How a nanobody meets a helix and a loop on TfdS, one swap at a time

Target, the HTH-type transcriptional regulator TfdS from Clostridium (possibly one domain of it): MQIDKIIYFISVADNLNFTKVAQECHLAQPVISQQINSLGAEVGFQLFIRTSKSVVLTEAGKVFYEEVKNVVEGYKNAVRKAESVAFGFKGLITIGICGALKKFFCHKF
Binder, a 113-residue nanobody, as it starts out: EVQLVESGGGVVQPGGSLRLSCVASRIDISGVWIAWYRQTPGNQRDWLATIFADGTASYADSVKGRFTVSRDNAKNTVYLQMNSLRPEDTALYYCRDLNYGYWGQGTLVTVSS

Predicted complex (target, then binder):
Amino acid sequence: MQIDKIIYFISVADNLNFTKVAQECHLAQPVISQQINSLGAEVGFQLFIRTSKSVVLTEAGKVFYEEVKNVVEGYKNAVRKAESVAFGFKGLITIGICGALKKFFCHKF
Amino acid sequence: EVQLVESGGGVVQPGGSLRLSCVASRIDISGVWIAWYRQTPGNQRDWLATIFADGTASYADSVKGRFTVSRDNAKNTVYLQMNSLRPEDTALYYCRDLNYGYWGQGTLVTVSS
């Protein structure tokens, strides 16, 4: 399971809009859809119900959304703590290093 | 009251093919993900494939290239086409609704010479 799929899921859950998330991530909408489908198949339950007019979380999707937000926050904290050790606390505080924040924006490298 | 009913199981020789059906009632499967599992005695149910609402699918490595899942929303039915069957594919096959969690009763597939 890749953290990026969880971040895409949270972004779609926040926006209830696959196209908007795809645009923000500079990806085609089918790519976002494929990542969400892959995540759902891996966890074994459907995450969203899509109609022509709406996107809503399933009941399992709602629970997963609330729980995985904690997982992503833990990941962000781990990166922040490790960067503090790698670069020293003084440097990180005074120069406003935003590397950890970039890892939580949609991006493709 | 929601029911999933598998059918199409039977006895087939190695190398043969079968098509399983999963017919849903009291639920419209349009927009619903359906997955296929199988179970041998003494083991957990193994995931095989999921068909998504958009008609695309994901497969376990053990069945990729041999099994194909498809859906016919007008008939409220999902199919599992099983080709190049092996004795190891002998199992009870289940479909499952991944939105509401309903299971079918299963259909037996036996692959033996």

Residues in both chains are numbered straight along the sequences shown, so the nanobody numbers do not follow an antibody scheme. Helix-turn-helix regulators like this target bind DNA to control genes. Nothing here was measured in a lab: a structure prediction model supplied the poses, and its confidence in the interface decided whether each swap helped or hurt.

The site on the target combines a helix, carrying Asn37, Gly40 and Ala41, with the loop that follows, Gly44 to Leu47. A strand begins just beyond, at Ile49, Arg50 and Thr51. The surface is mostly small or uncharged, with Phe45 adding an aromatic ring and Gln46 offering polar groups.

In the starting model, all three binder loops take part. In CDR1, Trp33 lies against target residues Asn37, Gly40, Phe45 and Gln46, and the backbones of Gly31 and Trp33 each hydrogen-bond to Gln46. In CDR2, Phe52 rests on Asn37 and Ala41. In CDR3, Leu98 covers Gly44 and Phe45 and pairs backbone to backbone with Gln46, while Asn99 also sits against Gln46.

Each variant below is one swap made on the template, meaning the best design so far. A swap that improves the prediction joins the template; any other is dropped.

Does the V32L variant, in CDR1, weaken or strengthen the association of the binder with the target?

Prediction: Strengthens it. Val32 only grazes the target's Gln46, and Leu32 does the same, so the listed contacts don't account for the gain. Leucine is a slightly larger nonpolar side chain, which may help, but that is a guess. V32L joins the template.

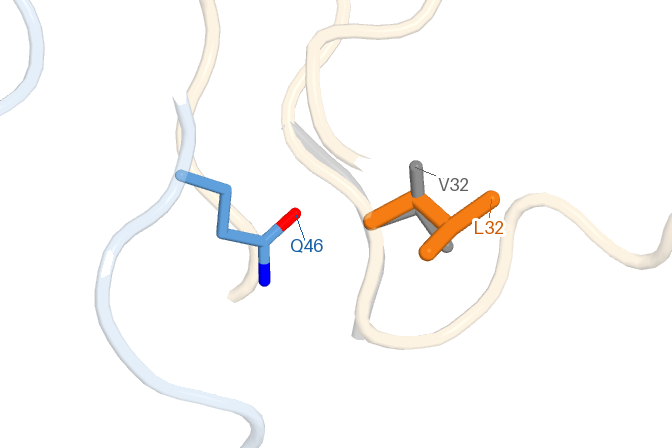
Close-up of V32L beside target residue Gln46, with the old side chain in gray, the new one in orange and the target in blue. These views use one predicted model apiece and draw its polar contacts as dashes; the text counts only contacts that most of the models share.

Should I expect L32H, at that same CDR1 position, to leave binding to the target intact, or change it?

Prediction: Change it, very much for the worse. His32 still brushes Gln46 much as Leu32 does, but the damage shows up elsewhere: Trp33 no longer rests on the target's Asn37, and Asn99 loses its contact with Gln46. Histidine is more polar than leucine, which may suit this spot poorly. The template keeps Leu32.

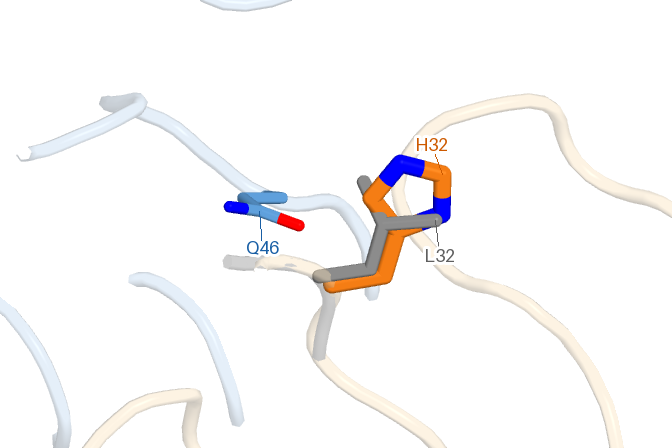
Close-up of L32H beside target residue Gln46.

Is T50F, at the start of CDR2, likely to make the binder stickier toward the target?

Prediction: No, likely far less sticky. Thr50 makes only a light contact with Ala41 on the target helix. With Phe50 the model can no longer place the binder with confidence, so there are no new contacts to read. A plausible reason is size, since phenylalanine is much bulkier than threonine. The swap is dropped.

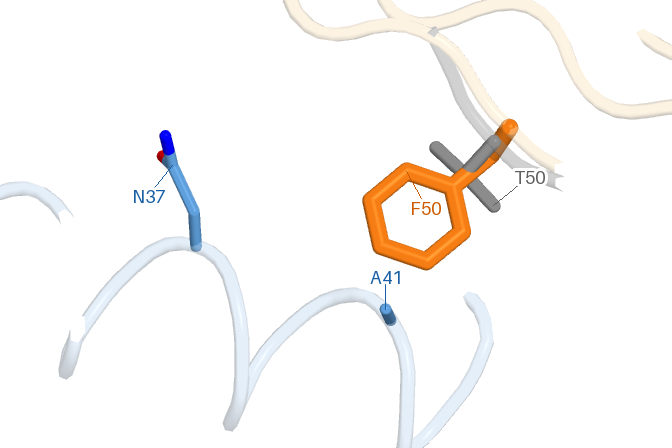
Close-up of T50F near target residues Asn37 and Ala41, with the variant laid onto the earlier design's pose.

Does N99F, in CDR3, sacrifice binding strength?

Prediction: Yes, a great deal of strength is sacrificed. Asn99 sits against the target's Gln46. Phe99 leaves it for Ile49 and Thr58, and the binder as a whole settles into a different pose. The new side chain does find contacts, but they come with a less convincing interface. Trading a small polar group for a large aromatic one probably disturbs the fit. Asn99 stays.

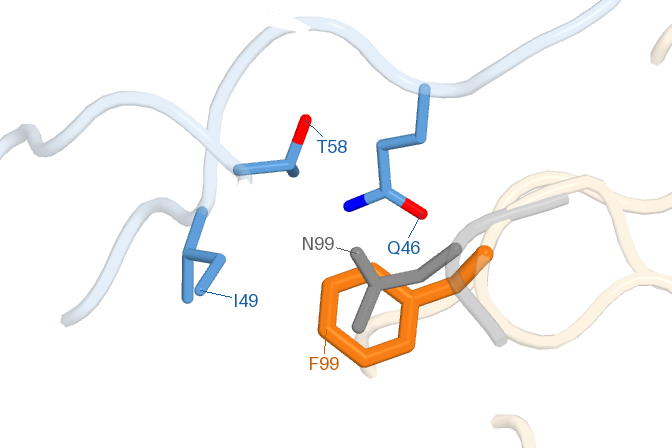
Close-up of N99F with target residues Gln46, Ile49 and Thr58.

Does the L32A variant weaken or strengthen the association of the binder with the target?

Prediction: Weakens it, though the drop is smaller than with histidine here. Leu32 and Ala32 both make just a glancing contact with Gln46, so the contact record is nearly silent. Alanine is a much smaller nonpolar side chain, and the lost bulk is a reasonable suspect. The template is unchanged.

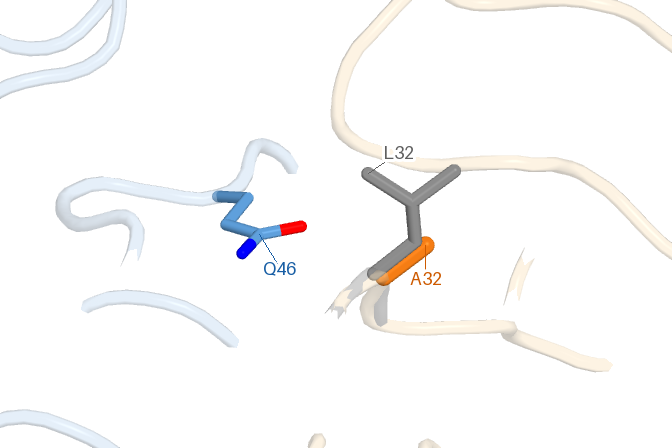
Close-up of L32A beside target residue Gln46.

Should I expect F52I, in CDR2, to leave binding to the target intact, or change it?

Prediction: Change it, very much for the worse. Phe52 lies on Asn37 and Ala41 of the target helix. With Ile52 the model loses confidence in where the binder sits. Isoleucine is just as greasy in character but smaller and not aromatic, so the ring itself may matter. Phe52 stays.

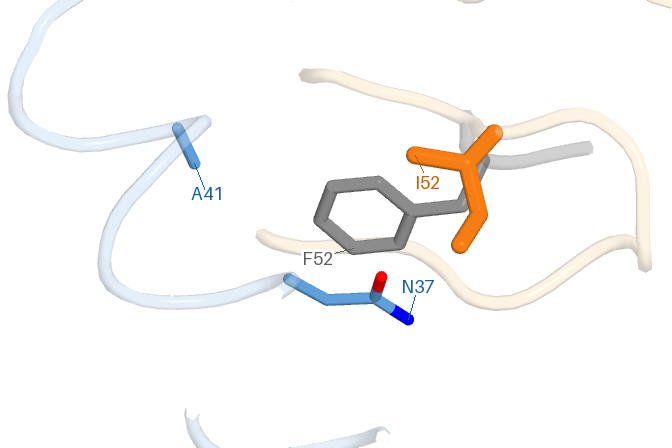
Close-up of F52I near target residues Asn37 and Ala41, with the variant laid onto the earlier design's pose.

Is D54L, further along CDR2, likely to make the binder stickier toward the target?

Prediction: No, likely far less sticky. Asp54 lightly touches Ser33 and Asn37 on the target. Leu54 gives up both and grazes Arg50 instead. Aspartate is charged and can hydrogen-bond through its side chain; leucine can do neither, which likely costs something beside two polar residues. Asp54 stays.

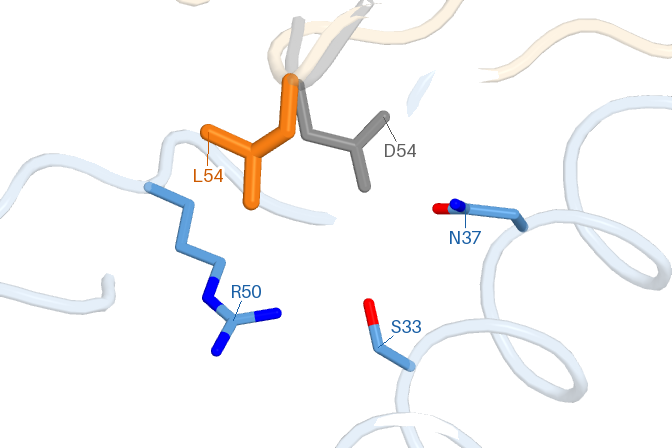
Close-up of D54L with target residues Ser33, Asn37 and Arg50.

Does F52K sacrifice binding strength?

Prediction: Yes, a great deal of it. Phe52's contacts with Asn37 and Ala41 have no dependable replacement, because the model cannot settle on a pose with Lys52. Lysine brings a positive charge and no ring, a poor stand-in for a nonpolar aromatic residue. The template carries on with Phe52.

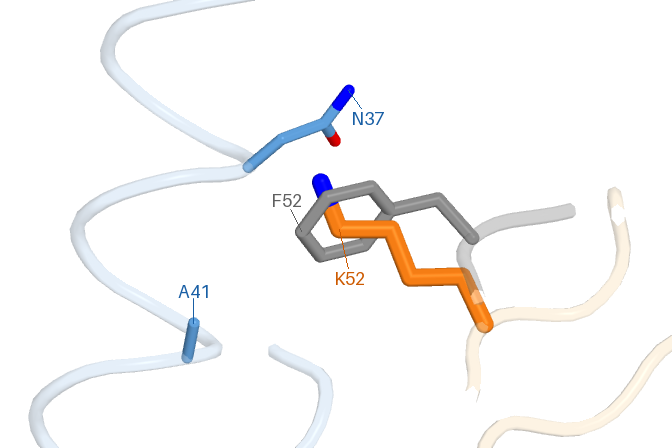
Close-up of F52K near target residues Asn37 and Ala41.

Does the L98M variant, in CDR3, weaken or strengthen the association of the binder with the target?

Prediction: Strengthens it. Leu98 covers the target's Gly44 and Phe45. Met98 keeps Gly44 but no longer makes the Phe45 contact, and the backbone pairing with Gln46 survives. On contacts alone this looks like a small loss, so they don't explain the gain. Methionine is longer and more flexible than leucine, which may ease the fit. L98M joins V32L in the template.

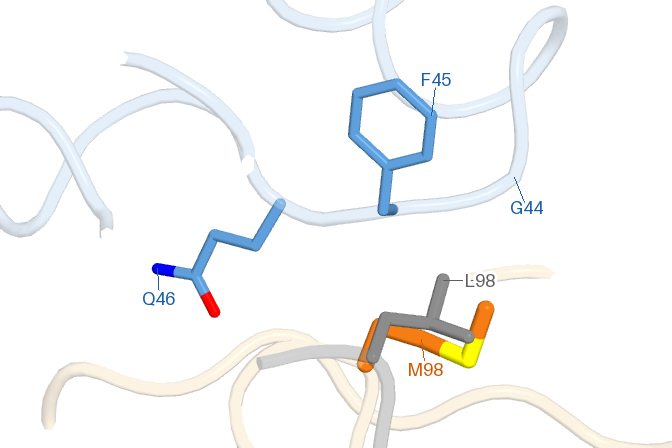
Close-up of L98M with target residues Gly44, Phe45 and Gln46.

Should I expect F52L, now on the template with Met98, to leave binding to the target intact, or change it?

Prediction: Change it, very much for the worse. Phe52 still rests on Asn37 and Ala41 in this template, and with Leu52 the confident placement disappears. Leucine is nonpolar, as isoleucine is, but it too lacks the flat ring. Phe52 stays.

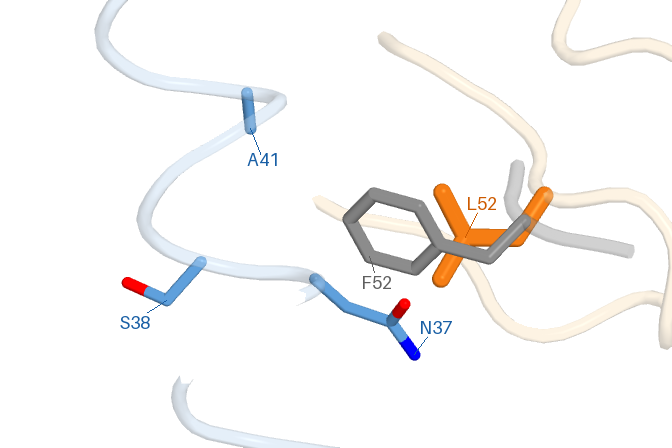
Close-up of F52L near target residues Asn37, Ser38 and Ala41.

Is I34M, at the end of CDR1, likely to make the binder stickier toward the target?

Prediction: No, likely unchanged. Neither Ile34 nor Met34 has a lasting contact with the target, and both are nonpolar and of similar size, so a neutral result is unsurprising. With nothing gained, the template keeps Ile34.

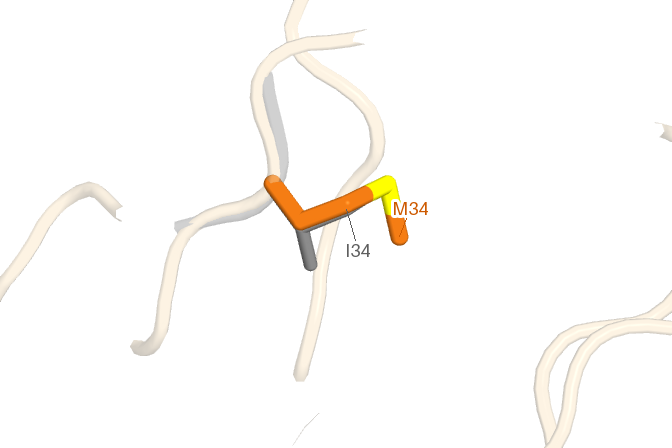
Close-up of I34M, with no target residue close enough to be drawn.

Does F52Y sacrifice binding strength?

Prediction: Yes, strength is sacrificed, though less than with the other swaps at this position so far. Tyr52 keeps Phe52's contacts with Asn37 and Ala41, and its side chain even adds a hydrogen bond to the backbone of Asn37. Meanwhile, the template's hydrogen bond between the binder's Asp54 and Asn37 goes missing. That loss may outweigh the gain, a reminder that one more hydrogen bond is not always a better interface. The swap is not kept.

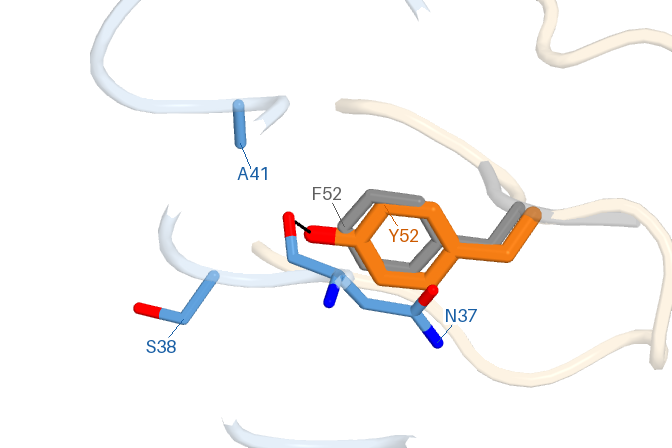
Close-up of F52Y with target residues Asn37, Ser38 and Ala41.

Does the L32P variant weaken or strengthen the association of the binder with the target?

Prediction: Weakens it, by a wide margin. Leu32 skims Gln46 and Ile49 on the target; Pro32 keeps only the touch on Gln46. Losing so faint a contact seems too little to explain so large a drop. Proline makes a backbone rigid, so a disturbed CDR1 loop is a likelier cause, though the contacts don't show it. Leu32 stays.

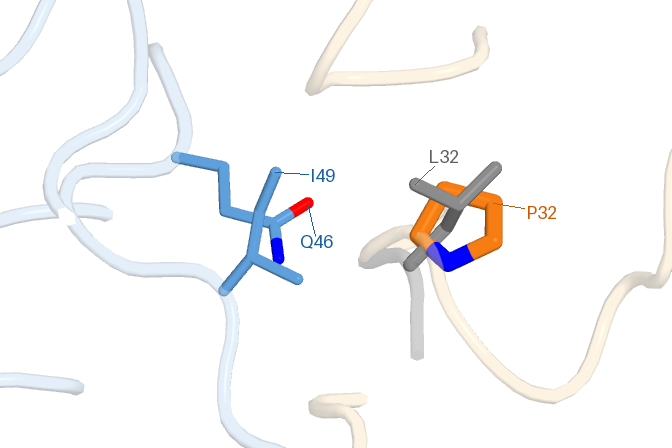
Close-up of L32P with target residues Gln46 and Ile49.

Should I expect T56I, late in CDR2, to leave binding to the target intact, or change it?

Prediction: Change it, for the worse. Thr56 makes a slight contact with the target's Asn37, and Ile56 makes none that lasts. The hydrogen bond from Asp54 to Asn37 disappears as well. Isoleucine lacks threonine's hydroxyl group, which may make it a worse neighbor for a polar residue. Thr56 stays.

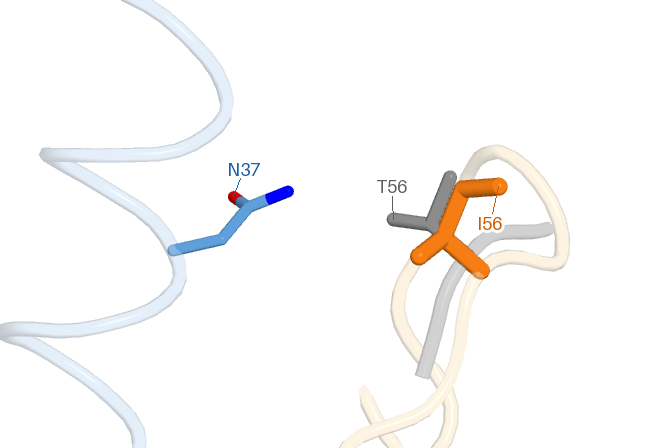
Close-up of T56I beside target residue Asn37.

Is F52T likely to make the binder stickier toward the target?

Prediction: No, likely far less sticky. Thr52 is small, polar and without a ring, and the model finds no trustworthy pose for it. Phe52's broad contact with Asn37 and Ala41 is probably more than threonine can replace. The template is unchanged.

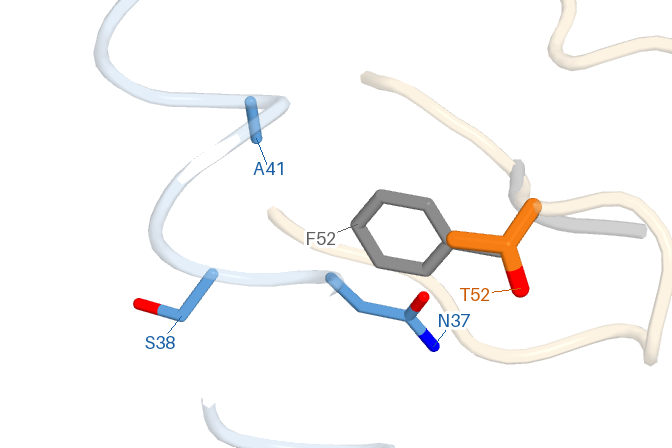
Close-up of F52T near target residues Asn37, Ser38 and Ala41, with the variant laid onto the earlier design's pose.

Does N99K, in CDR3, sacrifice binding strength?

Prediction: Yes, a great deal of it. In the current template Asn99 reaches three target residues: Gln46, Ile49 and Thr58. Lys99 holds on to the first two and loses Thr58. Lysine is longer and carries a positive charge, and either trait could upset a spot where a compact, neutral side chain fits. Asn99 stays.

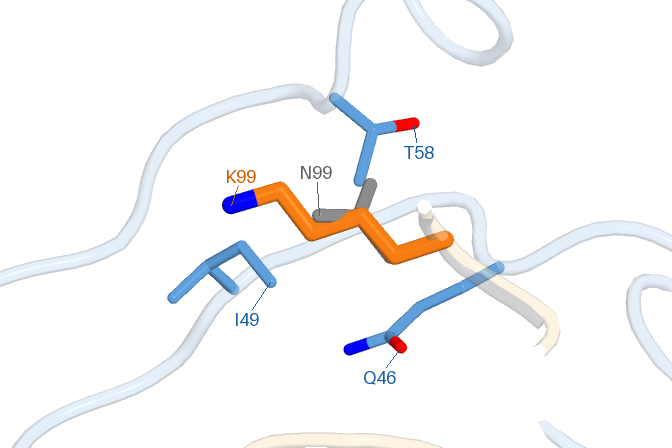
Close-up of N99K with target residues Gln46, Ile49 and Thr58.

Does the F52W variant weaken or strengthen the association of the binder with the target?

Prediction: Weakens it, by a wide margin. Tryptophan is aromatic, yet the model has no confidence in any placement with Trp52. It is also bigger than phenylalanine, so the space over Asn37 and Ala41 may be too tight for it. A ring alone, then, does not seem to be enough. Phe52 stays.

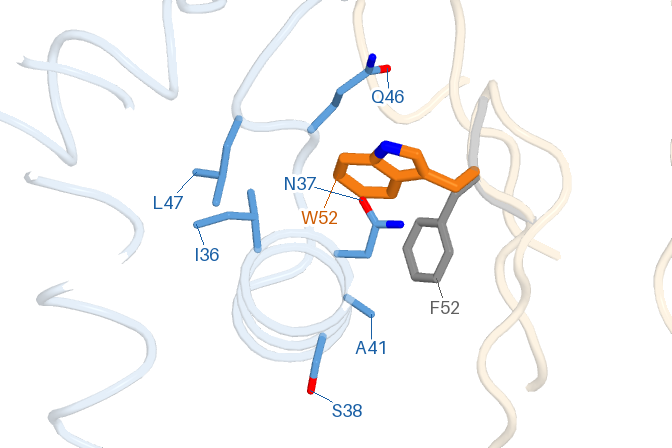
Close-up of F52W near target residues Ile36, Asn37, Ser38, Ala41, Gln46 and Leu47, with the variant laid onto the earlier design's pose.

Should I expect G31Y, in CDR1, to leave binding to the target intact, or change it?

Prediction: Change it, for the better. Gly31 has no side chain and contributes only a backbone hydrogen bond to Gln46. Tyr31 keeps that bond and lays its new side chain against Thr51 on the target's strand. The added contact is a likely source of the gain. G31Y joins V32L and L98M in the template.

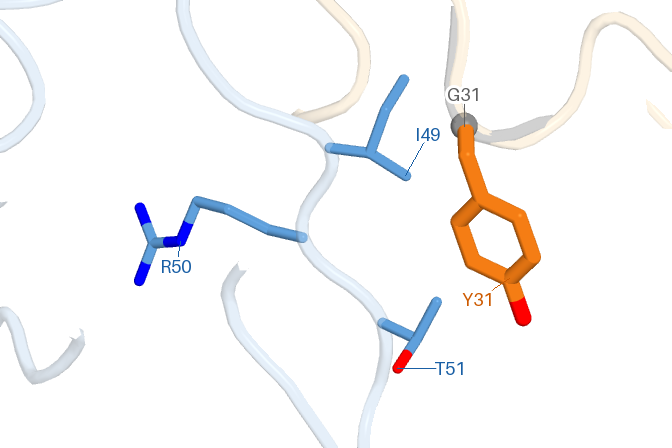
Close-up of G31Y with target residues Ile49, Arg50 and Thr51.

Is F52I, seen earlier and now made on the template with Tyr31, likely to make the binder stickier toward the target?

Prediction: No, likely far less sticky. The confident pose is lost again, just as it was before Met98 and Tyr31 were in place. Tyr31's extra contact evidently does not make up for losing Phe52 from Asn37 and Ala41. The template keeps its phenylalanine.

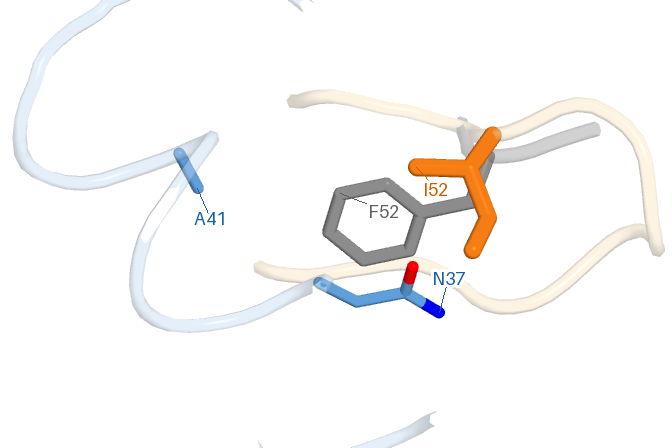
Close-up of F52I near target residues Asn37 and Ala41, with the variant laid onto the earlier design's pose.

The best design overall is therefore the starting nanobody with V32L, L98M and G31Y, and its predicted interface is far better than the one it began with: EVQLVESGGGVVQPGGSLRLSCVASRIDISYLWIAWYRQTPGNQRDWLATIFADGTASYADSVKGRFTVSRDNAKNTVYLQMNSLRPEDTALYYCRDMNYGYWGQGTLVTVSS

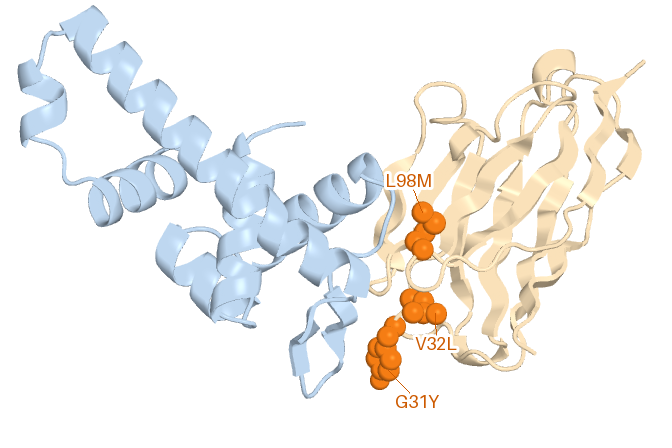
The whole final complex, with the target in pale blue, the binder in pale orange and the side chains that differ from the start as orange spheres.

What does this target want from a binder, as far as the predictions go? Above all, they favor phenylalanine at position 52, against Asn37 and Ala41 of the target helix. Smaller nonpolar residues, threonine, lysine and the bulkier tryptophan all do badly there, and tyrosine, the closest relative, still falls short. Nearby, the predictions favor keeping Asp54, which hydrogen-bonds to Asn37 in the final model, along with Thr50 and Thr56. The single swaps tried at these three positions, all to larger or greasier residues, each hurt.

Around the target's Gln46, backbone hydrogen bonds from positions 31, 33 and 98 hold the loop. Trp33 also covers Asn37, Gly40, Phe45 and Gln46, which suggests it matters, though no swap tested it. Position 99 favors a compact, neutral, polar asparagine over a large ring or a long charged chain. Position 98 favors a flexible nonpolar side chain, with methionine ahead of leucine, and position 32 favors leucine over valine, alanine, histidine and proline, though the contacts explain neither preference well. Position 31 gains from a tyrosine that reaches Thr51, while position 34, away from the target, accepts isoleucine or methionine equally.

The things to avoid are changing the aromatic residue on the helix, putting bulk or charge where asparagine sits in CDR3, and giving up the polar side chains that face Asn37. All of this is what a model expects, and whether the nanobody truly binds TfdS remains unknown.